Substitutions in a minibinder against a transglycosylase SLT domain-containing protein

The target was a transglycosylase SLT domain-containing protein from Acetobacteraceae.

Target sequence: MSVCTGLDISQLKHEIIAPTLQAIALDGPAAVNLVTGIALAESRAAYLRQFNGPALGLWQMEPATHDDCWTNFLNSTAQSVLRGRIEGLLSPEPRLTQLVSNLRYACAMARVRLFRAPAPLPSATDAVALSAYHKQFYNSVLGAANAGANRVLFQAAIDAS

Starting minibinder: SLEERVVEATIAYFELLREAKREFGADDPLYQEYSHRLYELKYEWQLAPSDEASEEFREEQLEALRENRREFRREFRERRRRRGR

Co-folded model of the target and the binder:
Amino acid sequence: MSVCTGLDISQLKHEIIAPTLQAIALDGPAAVNLVTGIALAESRAAYLRQFNGPALGLWQMEPATHDDCWTNFLNSTAQSVLRGRIEGLLSPEPRLTQLVSNLRYACAMARVRLFRAPAPLPSATDAVALSAYHKQFYNSVLGAANAGANRVLFQAAIDAS
Amino acid sequence: SLEERVVEATIAYFELLREAKREFGADDPLYQEYSHRLYELKYEWQLAPSDEASEEFREEQLEALRENRREFRREFRERRRRRGR
Repeated sequence: MSVCTGLDISQLKHEIIAPTLQAIALDGPAAVNLVTGIALAESRAAYLRQFNGPALGLWQMEPATHDDCWTNFLNSTAQSVLRGRIEGLLSPEPRLTQLVSNLRYACAMARVRLFRAPAPLPSATDAVALSAYHKQFYNSVLGAANAGANRVLFQAAIDAS
Repeated sequence: SLEERVVEATIAYFELLREAKREFGADDPLYQEYSHRLYELKYEWQLAPSDEASEEFREEQLEALRENRREFRREFRERRRRRGR
């Protein structure tokens, strides 16, 4: 990829993403590569706020999506175990603010959004399928995702050792 | 494909969950039980991404989704009758 990313991809993948997903028990190589690629596609792992819109953090989660994940999923009694794991990542700051200030929390919430999708994860090593999954199940109404153009970013996520 | 049928069965299950939540609320034991069962199956999906799952695994997953949805629908109808709805 010819464009510089913000954070080092390997460090983001291995220091933040993989350990976070393990902590919430929603891990595995496919999840790690997908979430890494989403950070690259959404913010180039470089910025924490959308320049002309409401999205927050490296994974560009909108406040409405964040609140929906809590109201209509995490707060359910059925999700008490996952909720407890997510809460274990929180600092005392308001949760919405932590999409910007707490990389572990922001990563976990992106993973929660994906976990709510009806389809199993694609192969960990299939950049085309990972890019398509991002477009289909993570892309917001306000966002524009190009699965073909993003394939290179998902390949970089796969390749980051 | 079997994977497409699993996705369709999962969507159908989500639809029934949405109906139960609307009818009885998110705190209802029936909704909570069948939501939990669905997400237990989804946790197993992490063990077998698309290219790693055997046909046998996907067939078992599909059967579990369909069986749980049938049981859920039966209990949903019975609970509605007891409440006079």

All structures and effects described here were predicted by a model, and none was checked in the laboratory.

1. The substitution p.Gln46Gly, in the binder's second helix, lowered predicted affinity. Gln46 had donated or accepted a hydrogen bond with target Arg111, whereas glycine only grazed target Arg111 and Leu121. The missing bond may have been responsible, as may glycine's tendency to loosen a helix. The starting sequence remained the best design so far.

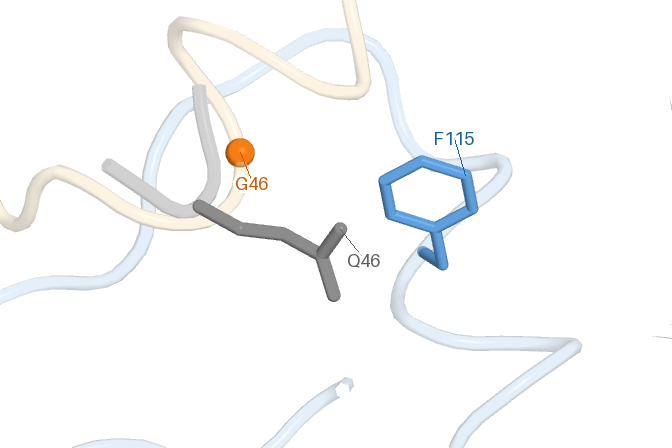
Close-up of p.Gln46Gly near target Phe115, with the old binder laid onto the new pose; close-ups show old side chains in gray, new ones in orange and target residues in blue. In every panel, a dashed line is a polar contact in that particular model; a bond that most other predictions lack is treated as absent in the text.

2. With p.Tyr39Trp, also in the second helix, the design became a much better predicted binder. Tyrosine had rested against target Phe73, Gln79 and Phe115; tryptophan kept these partners and reached Ala78 too. Binder His36, a turn away, now leaned on target Thr77 and hydrogen-bonded to it. The larger indole ring probably covered this partly aromatic patch more fully. Trp39 was carried forward.

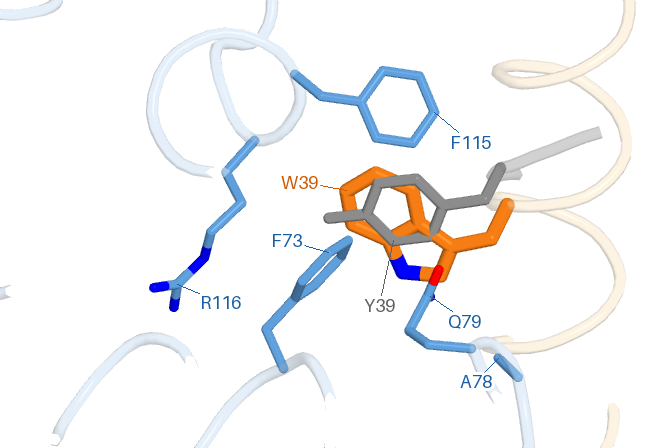
The p.Tyr39Trp substitution with target Phe73, Ala78, Gln79, Phe115 and Arg116.

3. In the loop after the binder's second helix, p.Leu47Met was predicted to impair binding. Leucine had only skimmed target Asp27, while methionine settled against target Leu26. Binder Tyr43 and Trp45 gained contacts as well, but binder Val7 lost target Ala119, and binder Thr10 and Phe14 lost target Pro118. The local gains apparently did not repay the loosening of the first helix, and Leu47 stayed.

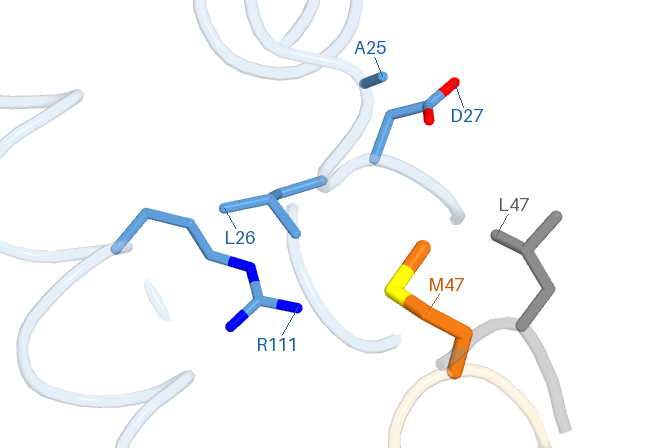
Target Ala25, Leu26, Asp27 and Arg111 around p.Leu47Met.

4. The p.Trp39Val variant was predicted to bind far worse than the best design so far. Valine still met target Gln79 and Phe115 but no longer reached Phe73 or Ala78. Binder His36 also let go of target Thr77, and binder Tyr43 lost its hydrogen bond to target Gln79. A short, branched side chain seemed unable to span the patch, so tryptophan was kept.

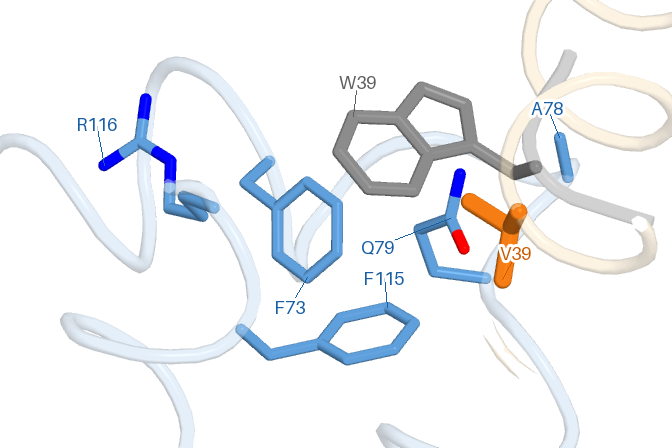
Close-up of p.Trp39Val beside target Phe73, Ala78, Gln79, Phe115 and Arg116.

5. Predicted affinity was much lower with p.Pro49Val, in the loop between the binder's second and third helices. Proline had lightly brushed target Ala30, Leu121 and Pro122, and valine made similarly faint contact with Pro120 and Leu121. Elsewhere, binder Asp51 and Arg58 lost close contact with target Ser123 and Pro120, respectively, and binder His36 lost its hydrogen bond to target Thr77. Proline, which was retained, may have mattered mainly by fixing the loop's shape.

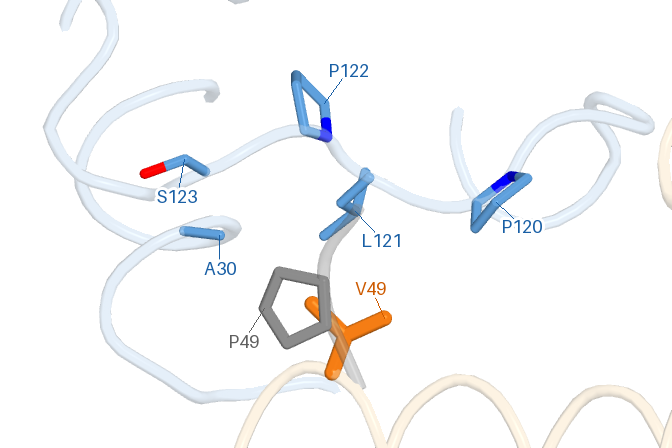
The site of p.Pro49Val, with target Ala30 and Pro120 through Ser123.

6. In the binder's first helix, p.Val7Leu gave a poorer predicted binder and was dropped. Both side chains lay against target Pro118 and Ala119, so the contacts did not explain the difference. Leucine's extra length may simply have fitted less comfortably against this target loop.

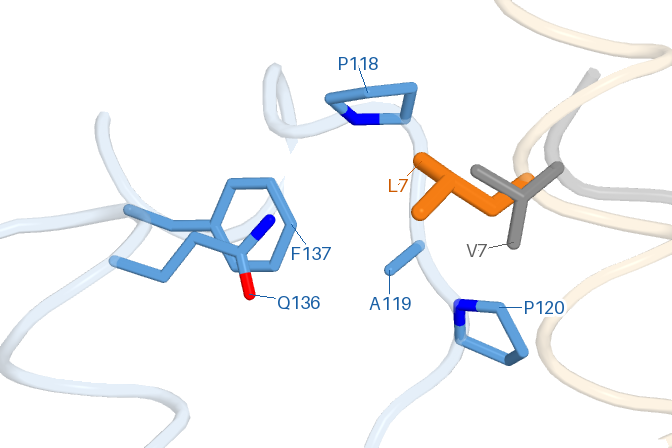
The p.Val7Leu substitution near target Pro118, Ala119, Pro120, Gln136 and Phe137.

7. Further along that helix, p.Phe14Trp was predicted to diminish binding sharply. Phenylalanine had sat against target Pro118, and tryptophan did so while adding target Arg116. That added contact offered no explanation for the setback, although the bulkier ring could have been awkward to accommodate beside the proline. Phe14 remained.

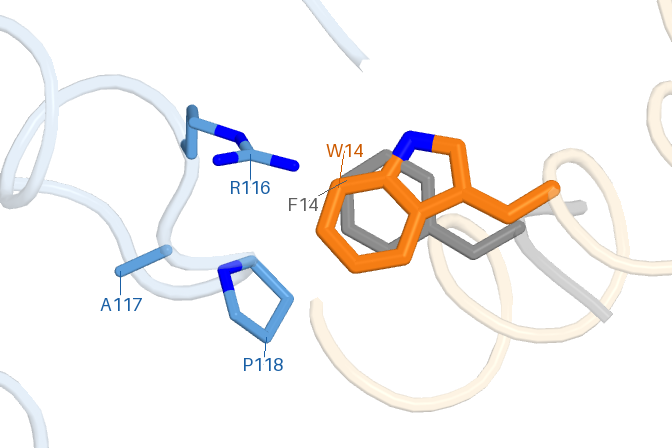
Target Arg116, Ala117 and Pro118 beside p.Phe14Trp.

8. Near the end of the binder's second helix, p.Trp45Phe was predicted to improve binding. Trp45 had touched target Ala119 and Pro120 in the starting design but had no lasting target contact in the best design so far; neither did phenylalanine. Instead, binder Gln46 gained a hydrogen bond to the backbone of target Pro118 and contact with Pro120. Binder Leu47 met target Phe115, while binder Tyr43 lost target Leu82. The benefit was presumably indirect, with the smaller ring letting its neighbours settle differently. Phe45 was carried forward alongside Trp39.

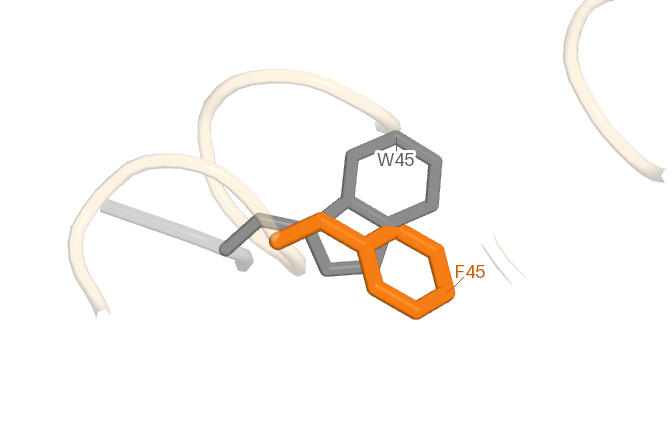
Close-up of p.Trp45Phe, with no target residue near enough to be drawn.

9. The substitution p.Gln46Phe left predicted affinity essentially unchanged. Phenylalanine could not make glutamine's hydrogen bond to the backbone of target Pro118, but it lay along target Pro118, Ala119 and Pro120, and binder Ser50 gained contact with target Pro122. Added nonpolar contact may have roughly offset the lost bond. With no clear gain, the best design so far kept Gln46.

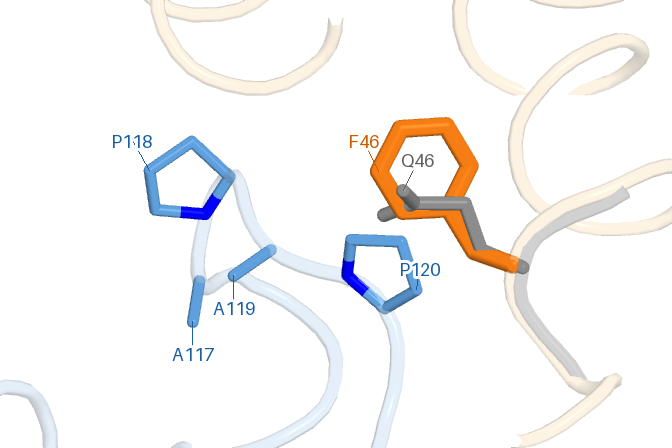
The p.Gln46Phe substitution alongside target Ala117 through Pro120.

10. With p.Thr10Val, in the first helix, the design was predicted to bind much worse. Valine touched target Pro118 just as threonine had. Further away, binder Gln46 lost its bond to target Pro118 and its contact with Pro120, meeting Phe115 instead; binder Leu47 left target Phe115, and binder Tyr43 picked up target Leu26. How exchanging a hydroxyl for a methyl group led to this rearrangement was unclear. Thr10 was kept.

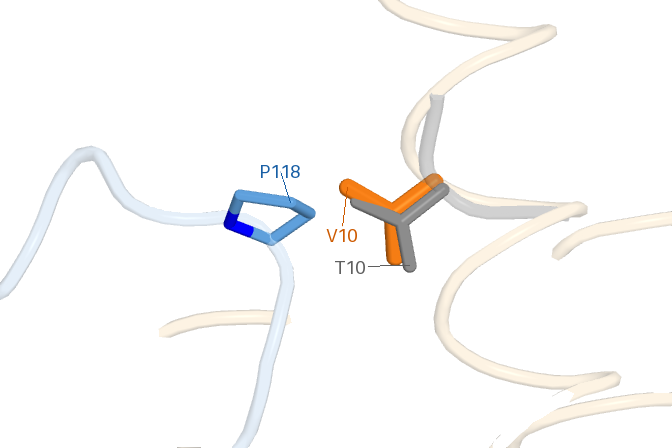
Target Pro118 next to p.Thr10Val.

11. In the second helix, p.His36Val produced about as good a predicted binder as the best design so far. Histidine by now rested only on target Ala78, and valine did likewise, suggesting that this modest nonpolar contact did not require an imidazole ring. The substitution was not adopted.

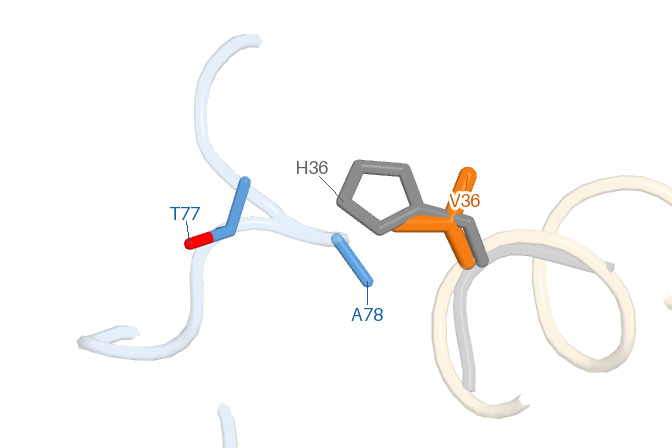
Close-up of p.His36Val with target Thr77 and Ala78.

12. The third-helix substitution p.Arg58Leu was predicted to impair binding severely. Both residues touched target Pro120, yet binder Gln46 gave up target Pro118 and Pro120 for a hydrogen bond to Arg111. Binder Trp39 traded target Ala78 for Arg116, and binder Tyr43 gained target Leu26. The long, charged arginine may have helped position the binder in a way leucine could not, and it stayed.

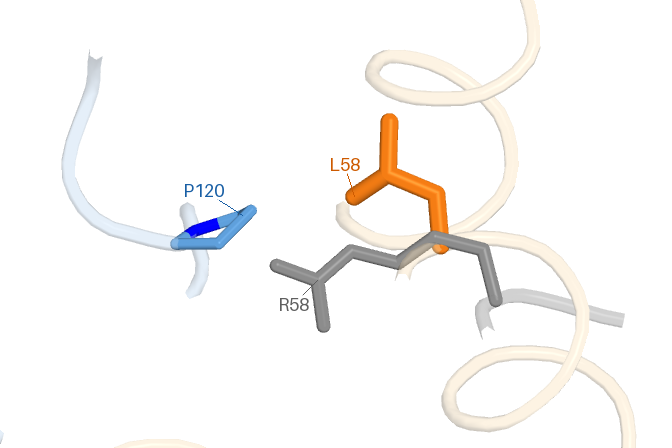
The site of p.Arg58Leu beside target Pro120.

13. Back in the binder's loop, p.Pro49Ile made a far poorer predicted binder. Proline by this step nestled against target Ala30 and Leu121, whereas isoleucine scarcely reached Pro120 and Leu121. Binder Trp39 and Gln46 switched partners as in step 12, and binder Val6 gained target Pro120. Together with the valine result, this suggested that a branched hydrophobic side chain could not stand in for proline's constrained ring. Pro49 was retained.

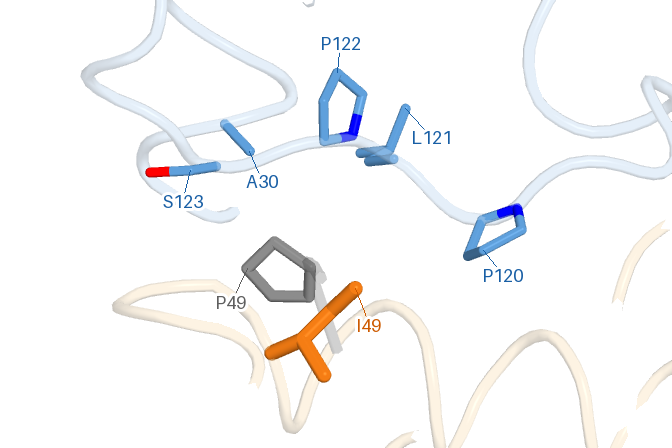
Target Ala30 and Pro120 through Ser123 around p.Pro49Ile.

14. With p.Trp39Leu, predicted affinity was far lower. Tryptophan had covered target Phe73, Ala78 and Phe115; leucine reached only Gln79 and Phe115. The hydrogen bond from binder Gln46 also slipped from the backbone of target Pro118 to that of Ala117. Leucine and valine both missed target Phe73, which tyrosine and tryptophan reached, pointing to a need for a broad aromatic surface. Trp39 stayed.

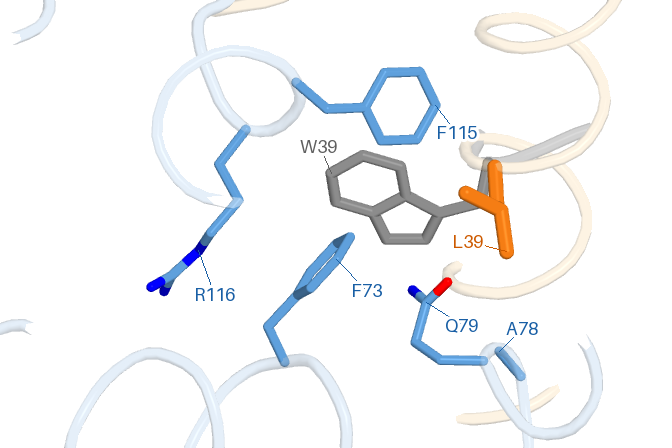
The p.Trp39Leu substitution among target Phe73, Ala78, Gln79, Phe115 and Arg116.

15. In the second helix, p.Tyr43Ala was predicted to diminish binding greatly. Alanine still touched target Phe115 but lacked tyrosine's hydrogen bond to target Gln79. Binder Leu47 lost target Phe115, binder Gln46 lost its bond to target Pro118, and binder Trp39 shifted from target Ala78 to Arg116. New hydrogen bonds from binder Gln32 to target Ser76 and Thr77 evidently did not compensate. Tyrosine was kept, though this step could not separate the roles of its ring and hydroxyl.

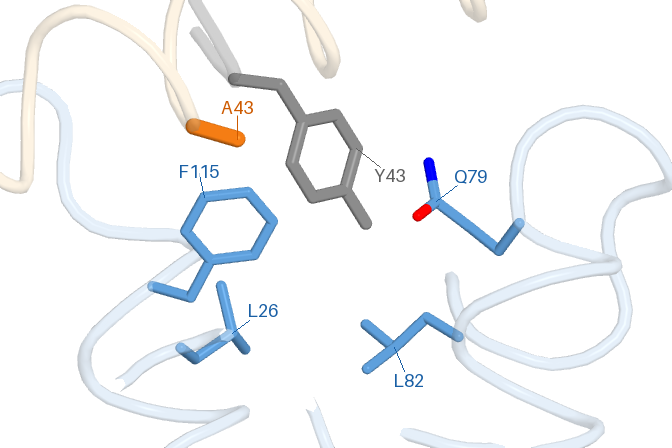
Close-up of p.Tyr43Ala with target Leu26, Gln79, Leu82 and Phe115.

16. The first-helix variant p.Phe14Ala was predicted to bind much worse and was set aside. Unlike phenylalanine, which leaned on target Pro118, alanine made no consistent target contact. Binder Trp39 again exchanged target Ala78 for Arg116, and binder Gln46 lost its bond to target Pro118. Aromatic rings stack favorably against proline, and since tryptophan also fared poorly, phenylalanine appeared to supply a ring of suitable size.

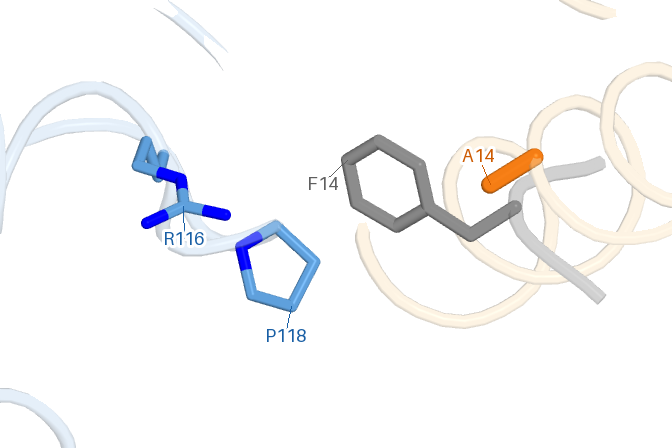
Target Arg116 and Pro118 near p.Phe14Ala.

The best design overall combined p.Tyr39Trp and p.Trp45Phe. It was predicted to bind far better than the starting design, and its interface was modelled with confidence.

Final minibinder: SLEERVVEATIAYFELLREAKREFGADDPLYQEYSHRLWELKYEFQLAPSDEASEEFREEQLEALRENRREFRREFRERRRRRGR

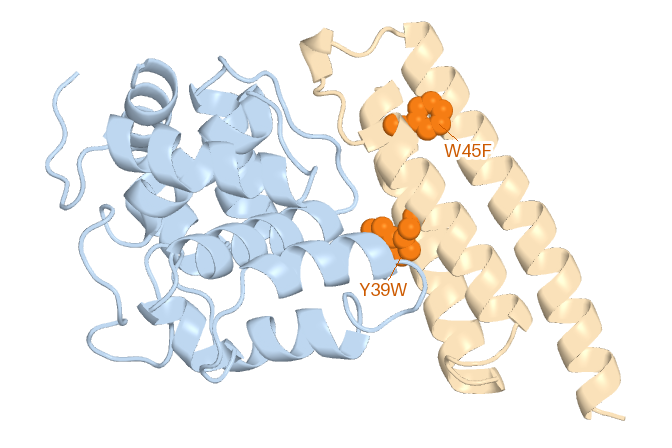
The whole final complex, with the target in pale blue, the binder in pale orange and the changed side chains, Trp39 and Phe45, as orange spheres.

Against this target, the predictions favored a large aromatic residue at binder position 39, with tryptophan the best of those tried for covering target Phe73, Ala78 and Phe115. Binder Lys42, Tyr43 and Leu47 also gathered around target Phe115, with the lysine hydrogen-bonding to the target backbone at Phe115 and Ala117, and the tyrosine to target Gln79.

They also favored a close fit along the target loop from Pro118 to Ser123. Binder Val7, Thr10, Ile11 and Phe14 surrounded target Pro118, with valine preferred to leucine at 7, threonine to valine at 10, and a medium-sized ring at 14. Binder position 46 accepted either a hydrogen-bonding glutamine or a broad phenylalanine, and arginine was preferred at 58, beside target Pro120. Binder Pro49 probably shaped the loop from which Ser50 and Asp51 hydrogen-bonded to target Leu121 and Ser123. At binder position 45, phenylalanine was favored over tryptophan without any steady contact of its own, while position 36 tolerated histidine or valine.

The changes to avoid in the binder, according to the predictions, were aliphatic residues at 39, trimming 14, 43 or 46 to alanine or glycine, enlarging 7 or 14, methionine at 47, and branched hydrophobic replacements for Thr10, Pro49 or Arg58.